The binder, a nanobody, covered a largely β-stranded surface of a cupin domain-containing protein from Clostridia, where exposed hydrophobic and aromatic side chains lay among charged residues and short loops. All structures and changes in binding described here were computed, and none was measured.

Target sequence: MIVRKLNDVQEFPVTQLVYKGQSLSMEGVGIRWLTHKGIGEANYKHNFAIRYFTIQPHCIIPSHDHEYVEGVFILKGKIRAISGEEETVLEPNDLLYVPSWEAHYLENIGEEEAAFICCIDCLGDKGNCMPGVKTNKC

Starting nanobody sequence: QVQLVETGGGLVQAGGSLRLSCATSGFISRILDAGWYRQAPGKERELVASITDLGYTRYADSVKGRFTISRDNAKNTISLEMNSLKPDDTAVYYCNIILRRRGPENNWGQGTQVTVSS

Predicted structure:
């Protein structure tokens, strides 16, 4: 059994989005890697990651895409989501699913910190499912 | 495609003011987020200010209270009013945009040089 208590997991600022050879500065976004393929002994190997994100009021995660699929479950706050051609507002207990290669953008449109769980598929051995890999910043 | 042209840079004494302008060639209504970025020699490009299509603004801590970003949909422009300039504000300034259906634009222009003398 592996237990990851939120307050024991280090939050890191997400300071840059690296996308298609472009690096943009970001502000007001924090990430905690609750689990990923490098957590635990070899017999606990798993091919998904669960990340806890925070977004400060009116901050954004810029539009980007990736091969891995993504599930976003809102814990608190009010998130404007734009994915593909669609736009919606997500509230606590809402789920967003982002399919492979669909461009997506998130904005905290509330006046308080928003938070969500982000679940991603590690795509086996592609190695983009761990902290510090450029393609995993969002 | 959206083309971006930065203007309004120059040489100014510390404490002075400049107004940067970013002309967009596309429909500004398709822009979700627009921002001003700067790059000093030997440093990475950093966000200075941004504004969403809903009108919400964000500023780097180093420029809060001194800089103001705005967008003018009628003129298709993104502006940065810079007051109380400091030598540390010396950099090449770039604008960039995020479209509804795309990630960040991969079309950084030449930028506009801002030089603040002591």
């Amino acid at each position: 059994m592996i237990v990851r208590k939120l307050n024991d997991v280090q939050e890191f600022p997400v300071t840059q989005l690296v996308y298609k050879g472009q690096s943009l500065s970001m502000e007001g976004v924090g990430i905690r890697w609750l689990t990923h393929k490098g957590i635990g002994e070899a017999n606990y190997k798993h091919n998904f990651a669960i990340r806890y994100f925070t977004i400060q009021p009116h901050c954004i995660i810029p539009s980007h895409d990736h091969e891995y699929v993504e599930g976003v479950f809102i814990l608190k706050g009010k998130i404007r989501a734009i994915s593909g051609e669609e736009e919606t507002v997500l509230e606590p207990n809402d789920l967003l699913y982002v399919p492979s290669w669909e461009a997506h953008y998130l904005e905290n449109i509330g006046e308080e910190e928003a938070a969500f769980i982000c679940c991603i598929d590690c795509l086996g051995d592609k190695g983009n499912c761990m902290p510090g890999v450029k393609t995993n910043k969002c | 495609q959206v083309q971006l042209v930065e203007t309004g840079g120059g040489l100014v004494q510390a404490g002075g003011s400049l107004r940067l302008s970013c002309a967009t060639s596309g429909f500004i209504s398709r822009i979700l987020d627009a921002g001003w970025y700067r790059q000093a020699p030997g440093k990475e490009r950093e966000l200075v200010a941004s504004i969403t299509d809903l009108g919400y603004t964000r500023y780097a801590d180093s420029v809060k209270g001194r800089f103001t970003i705005s967008r003018d949909n009628a003129k298709n422009t993104i502006s940065l009013e810079m007051n109380s300039l400091k030598p540390d504000d010396t950099a090449v300034y770039y604008c960039n945009i995020i479209l509804r259906r795309r990630g960040p634009e991969n079309n950084w222009g030449q930028g506009t040089q801002v030089t603040v003398s002591s």

Residues are numbered sequentially along each chain, without an antibody numbering scheme. In the starting model, the nanobody's CDR1 lay against target Ile60, Ile82 and Tyr105, and CDR2 met His58, Arg80 and Glu107. CDR3 reached from Tyr19 across Ser63 to Glu85 and Glu87, while framework residues touched Leu24 and Ser25. Each design was built from and compared with the current lead, initially the starting nanobody. All mutations are in the binder.

Due to L32I, R58K and R102M, the predicted interaction was severely undermined. In the lead, Leu32 of CDR1 rested on target Ile82 and Tyr105, Arg58 of CDR2 lay against target His58 and Cys59, and Arg102 of CDR3 made a backbone hydrogen bond to target Ser63. The mutant could not be placed reliably on the target, so its contacts were unknown and no single mutation could be blamed.

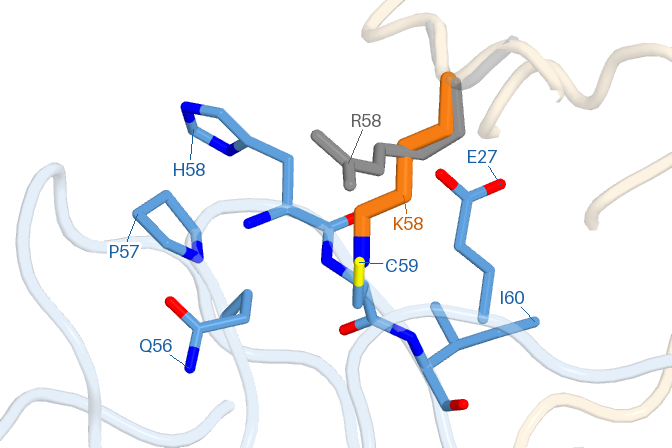
R58K overlaid on the lead's pose near target His58 and Cys59, with the old side chain gray, the new one orange and target residues blue. These views use one predicted model apiece and draw its polar contacts as dashes; the discussion ignores those that don't recur across predictions.

Given T52Q, L99M and R100N, the binder was expected to bind much worse. Thr52 in CDR2 had hydrogen-bonded to target Glu107, and in CDR3 Leu99 had grazed Ser63 while Arg100 paired with Glu87 near the like-charged Arg80. Longer glutamine may not have reproduced the threonine's bond, and asparagine cannot form a salt bridge, but no dependable pose emerged to check either idea.

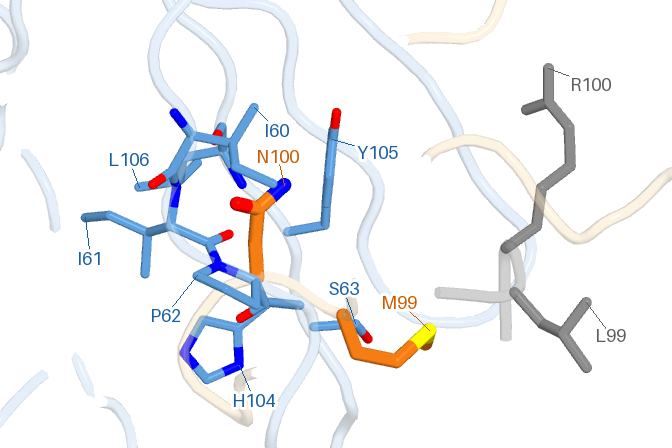
R100N and L99M overlaid on the lead's pose near target Pro62, Ser63 and Tyr105.

R58H alone rendered the binder far less potent in the prediction. Histidine is shorter than arginine and mostly uncharged, and may have been unable to lie along target His58 and Cys59 in the same way. Its own position remained uncertain, as did that of the whole nanobody.

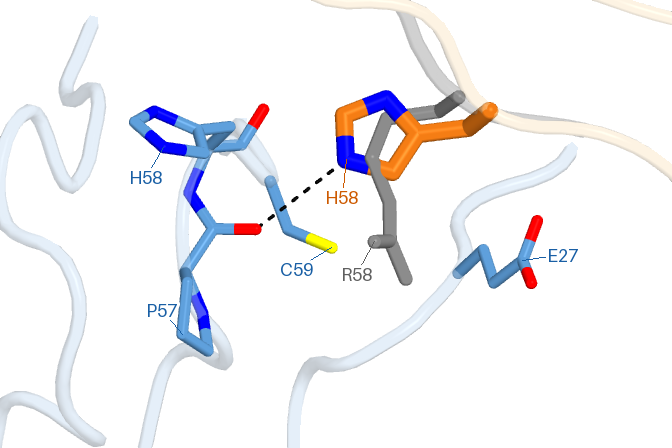
R58H with target Glu27, His58 and Cys59.

R58K, also made alone, was expected to weaken the complex greatly. It too gave no trustworthy pose. Lysine preserved the positive charge, which suggested that arginine's reach or its flat guanidinium group mattered beside target His58 and Cys59. This mutation could by itself have accounted for the loss in the first design.

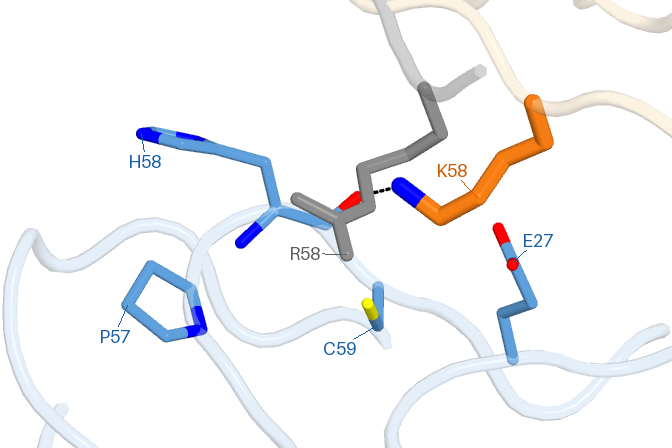
R58K with target Pro57, His58 and Cys59.

The modelled grip of the L32P, R100F and E105I variant loosened sharply. Its binding mode was unresolved. Proline may have distorted CDR1 where Leu32 met target Ile82 and Tyr105, and phenylalanine could not replace the salt bridge from Arg100 to target Glu87. Glu105 in CDR3 had only brushed target Gln22.

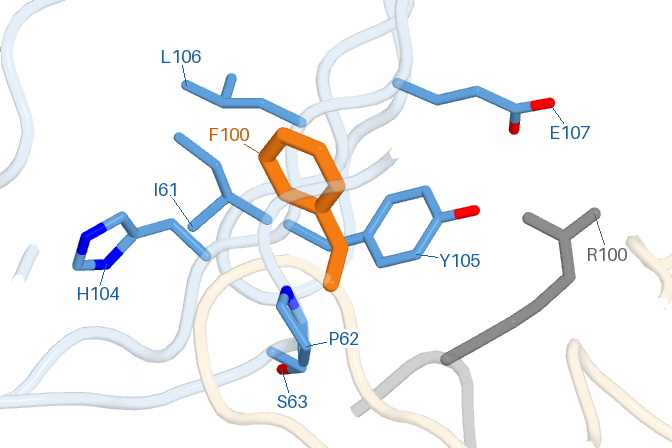
R100F overlaid on the lead's pose near target Pro62, His104 and Tyr105.

With D33L, D53V and R102Y, the computed interaction was badly undermined. Asp33 of CDR1 had touched target Ile60, Asp53 of CDR2 had formed a salt bridge with Arg80 despite the nearby Glu107, and Arg102 had bonded to Ser63 through backbone. No convincing complex was obtained. Leucine might have suited Ile60, but any benefit was hidden, possibly by the loss of the acid facing Arg80.

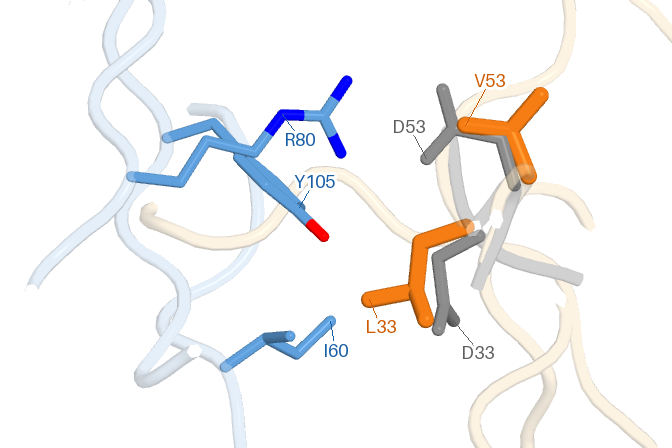
D53V and D33L overlaid on the lead's pose near target Ile60, Arg80 and Tyr105.

If given D33E, N96I and R100Y, the binder was predicted to bind far worse. These mutations lengthened the acid beside target Ile60, made a marginal CDR3 contact with Leu24 hydrophobic, and replaced the partner of Glu87 with an aromatic ring. The model did not settle on a pose, leaving their separate effects unknown.

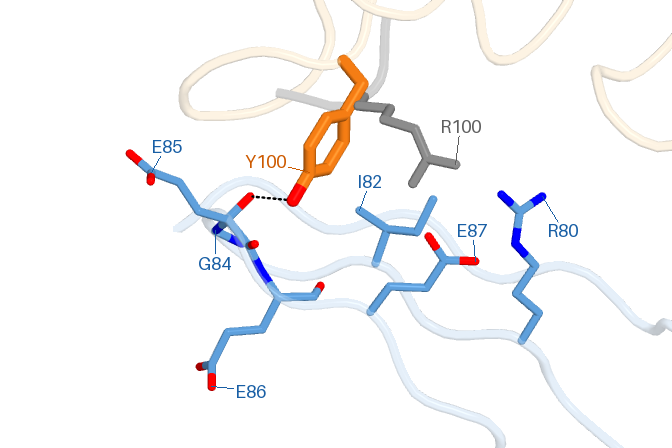
R100Y with target Arg80, Ile82 and Glu87.

R100Q, E105S and N106V, all in CDR3, rendered the binder more potent by prediction. Gln100 gave up the salt bridge to target Glu87 but escaped the repulsion from Arg80. It lay against Ile82, hydrogen-bonded to the backbone of Gly84 and made a backbone hydrogen bond with Ser63, while the bond from binder Arg102 to Ser63 disappeared. Arg30 of CDR1 took over the pairing with Glu87, along with the proximity to Arg80, and binder Ile98 gained contact with target Leu24.

Where Asn106 had scarcely reached target Lys20 and Gln22, Val106 packed against both and made a backbone hydrogen bond to Gln22. Ser105 had no persistent contact. The gain belonged to the three mutations as a set, and this design became the current lead.

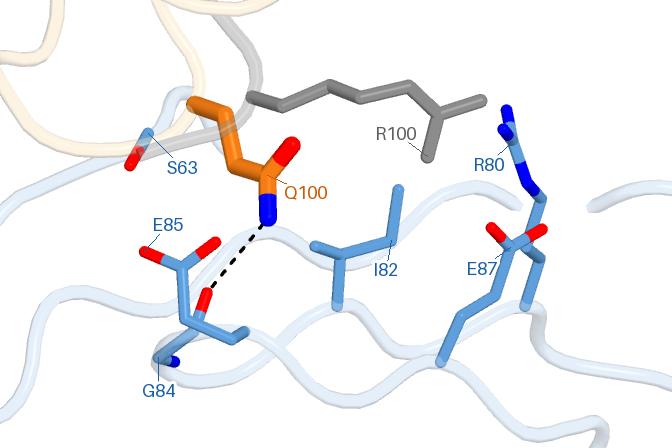
R100Q with target Ser63, Ile82, Gly84 and Glu87.

R58H, repeated in this new background, was expected to weaken the complex. This time a pose was obtained, in which histidine exchanged the arginine's contact with target Cys59 for packing and a hydrogen bond with Glu27. The new bond evidently did not compensate, perhaps because a mostly neutral ring was a poorer neighbour for this acid than arginine. Arg58 was retained.

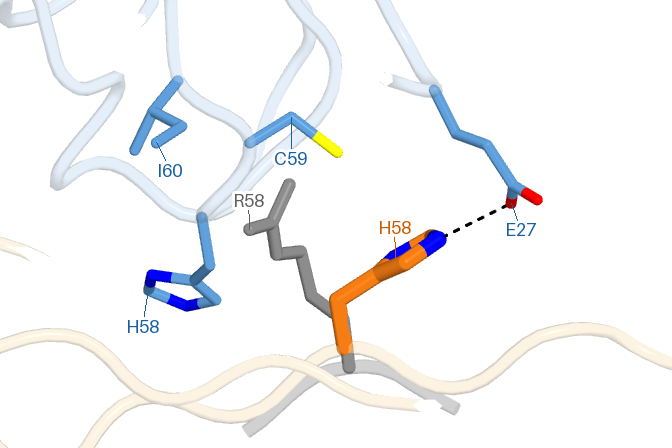
R58H with target Glu27, His58 and Cys59.

The predicted grip of the R30Q, T52V and R102S variant loosened greatly. No reliable pose was found. Glutamine removed the charge that now paired with target Glu87, and valine, though shaped like threonine, lacked the hydroxyl that had bonded to Glu107. Either loss was a plausible cause, whereas Arg102 had only skimmed target Tyr19 and Lys20.

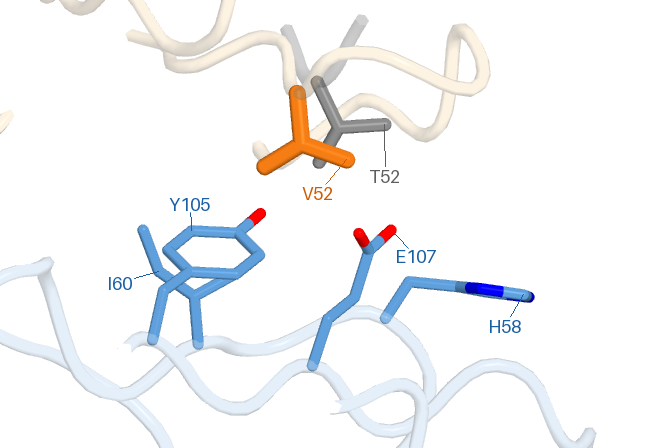
T52V overlaid on the lead's pose near target Tyr105 and Glu107.

Due to G103L alone, the modelled interaction was strongly undermined. Gly103 in CDR3 had made little contact with target Tyr19 and Ser63. Leucine gained packing against His64, but framework Trp108 lost a hydrogen bond to target Gln22. The loop may have needed glycine's small size or backbone freedom, so that an added side chain disturbed contacts farther away.

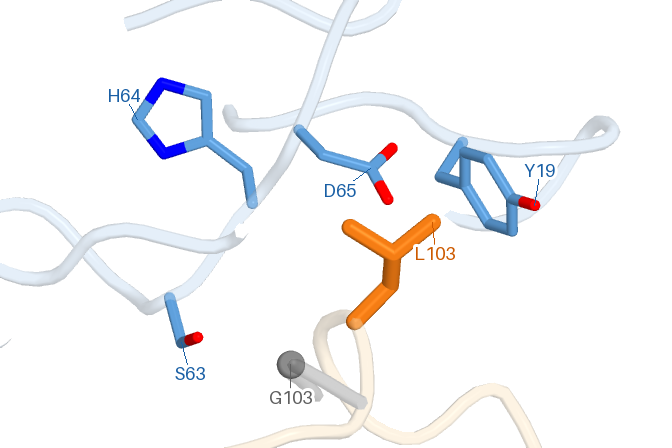
G103L with target Tyr19, Ser63 and His64.

Given the reversion Q100R, the binder was expected to bind much worse. Arginine recovered its salt bridge to target Glu87, again close to Arg80, but forfeited the glutamine's contacts with Ser63, Ile82 and Gly84. Binder Arg30 lost its pairing with Glu87, and Ile98 left target Leu24. This single change showed that the lead depended on Gln100, probably because a neutral amide could bond to the target backbone while leaving Glu87 to Arg30.

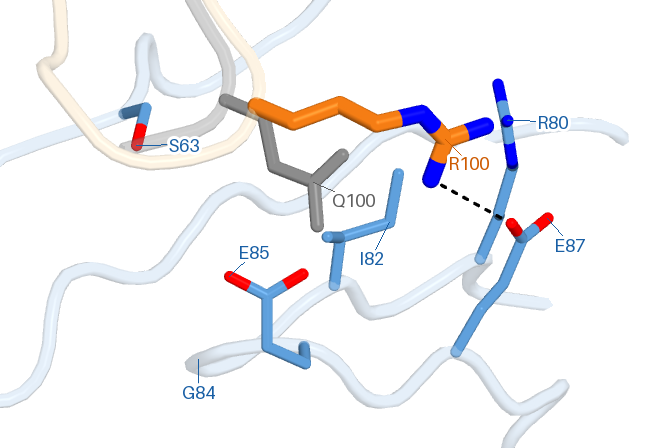
Q100R with target Arg80, Ile82, Gly84 and Glu87.

P104A rendered the binder more potent in the prediction. Pro104 in CDR3 had rested on target Leu17, Tyr19 and Leu24. Alanine kept contact with Tyr19, added Ser63 and made backbone hydrogen bonds with Tyr19 and Lys20. Binder Gln100 also shifted, trading its packing on target Ile82 for a bond to that residue's backbone and contacts with Ser63 and His104. Removing the proline ring frees a backbone NH and relaxes the chain, which may have let the loop sit more closely. This design became the current lead.

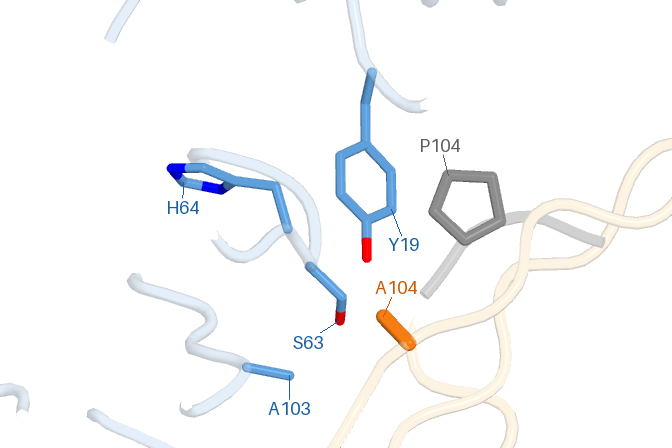
P104A with target Tyr19, Ser63 and Ala103, the previous binder overlaid on the new pose.

D53V, G103S and A104F together were expected to weaken the complex severely. The mutant had no well-defined pose. Valine removed the salt bridge to target Arg80, serine replaced a glycine lying just within reach of target Asp65 and Ala103, and phenylalanine may have been too large for the alanine's place against Tyr19 and Ser63.

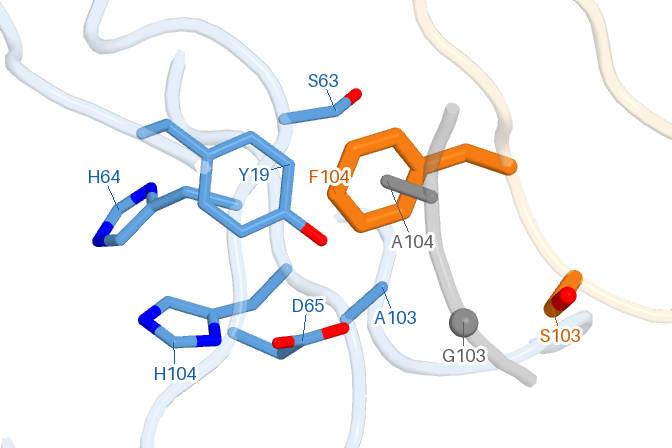
A104F and G103S overlaid on the lead's pose near target Tyr19, Ser63 and His64.

The computed grip of the R58H, Q100R and G103L variant loosened drastically. Its placement was uncertain. In the lead, Arg58 now lay against target Glu27, and Gln100 bonded to Ser63 and the backbones of Ile82, Gly84 and Ala103. Each mutation had been unfavorable alone, and the presence of Ala104 did not rescue the combination.

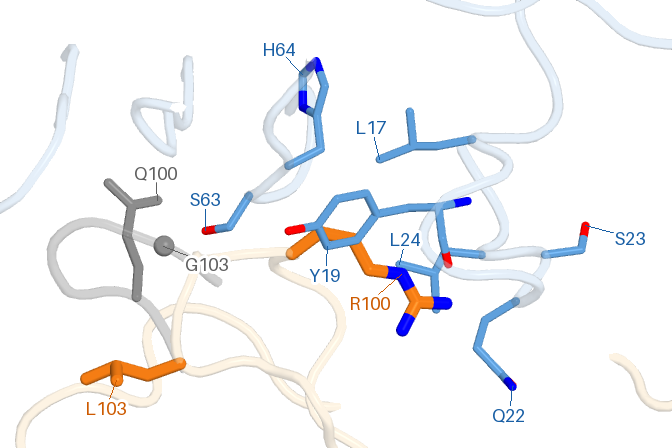
Q100R and G103L overlaid on the lead's pose near target Tyr19, Leu24 and Ser63.

With L32I, L54D and R58Y, the predicted interaction was heavily undermined. Isoleucine altered the branching against target Ile82 and Tyr105, and tyrosine removed the positive charge beside Glu27. Leu54 in CDR2 had packed against target Arg80, and an aspartate there might have offered a salt bridge, but no credible pose was available to show one.

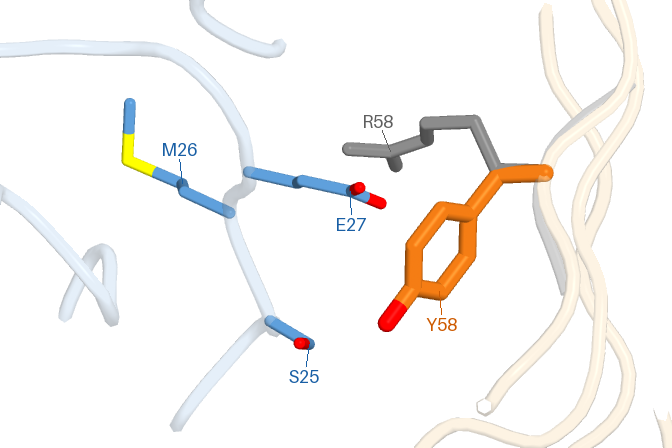
R58Y overlaid on the lead's pose near target Ser25, Met26 and Glu27.

If given D53Y, N96K and G103L, the binder was expected to bind far worse. It could not be positioned with confidence. Tyrosine abolished the salt bridge to target Arg80, and lysine put a charge near the hydrophobic Leu24. Since G103L had already been damaging alone, little could be concluded about the other two.

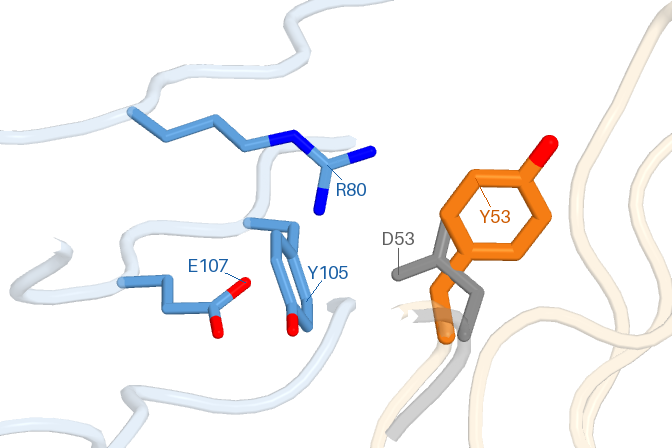
D53Y overlaid on the lead's pose near target Arg80, Tyr105 and Glu107.

L54E, A104L and V106L rendered the binder much less potent by prediction. The arrangement of the complex was again unclear. Glutamate replaced the leucine against target Arg80, and the two larger CDR3 side chains may have crowded target Tyr19, which both Ala104 and Val106 had touched, the latter also resting on Gln22 and Leu24.

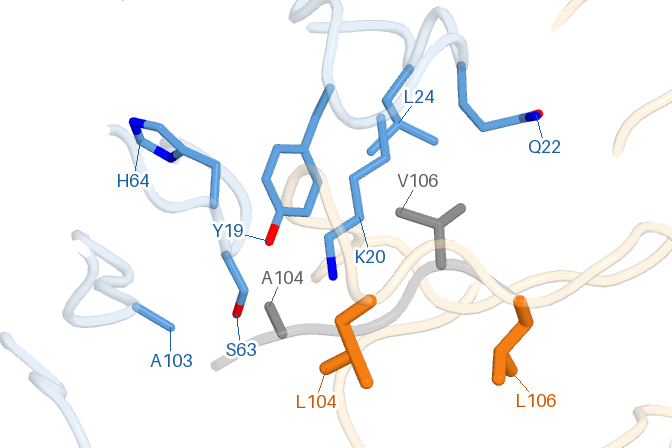
A104L and V106L overlaid on the lead's pose near target Tyr19, Gln22 and Leu24.

The best design overall carried R100Q, P104A, E105S and N106V. It was predicted to bind far better than the starting nanobody, although its modelled interface was only moderately certain.

Final nanobody sequence: QVQLVETGGGLVQAGGSLRLSCATSGFISRILDAGWYRQAPGKERELVASITDLGYTRYADSVKGRFTISRDNAKNTISLEMNSLKPDDTAVYYCNIILQRRGASVNWGQGTQVTVSS

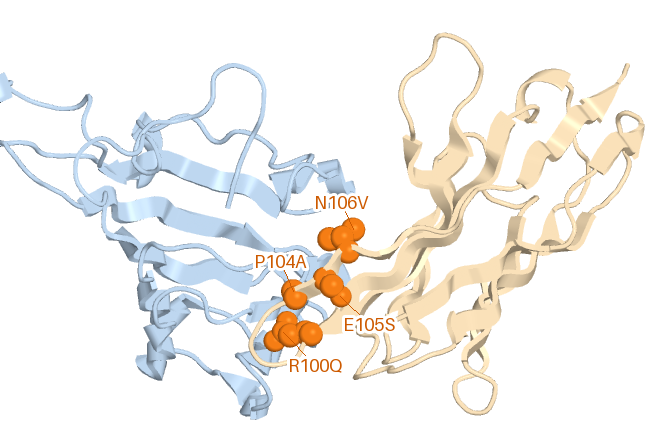
The whole final complex, with the target pale blue, the binder pale orange and side chains that differ from the start as orange spheres.

For this target, the predictions favored a CDR3 with compact or neutral side chains and many hydrogen bonds involving backbone. The clearest preferences in the binder were glutamine over arginine at 100, beside target Ser63, Ile82 and Gly84; glycine over leucine at 103; alanine over proline at 104, against target Tyr19; and arginine over lysine or histidine at 58, finally beside target Glu27. Val106, against target Tyr19, Gln22 and Leu24, belonged to the favored set but was never tested alone.

Support was less direct for the other binder contacts, which were changed only in combinations: Arg30 paired with target Glu87, Asp53 paired with Arg80, Leu54 against Arg80, and Leu32 against Ile82 and Tyr105. Binder Ile98, Tyr37 and Trp108 held the target's Gln22 to Ser25 stretch and were never varied. The predictions argued against adding bulk at 103 and, more tentatively, against enlarging 104 and 106, removing the acid at 53 or making 54 acidic. They did not reward an extra contact or salt bridge that came at the expense of the surrounding interactions.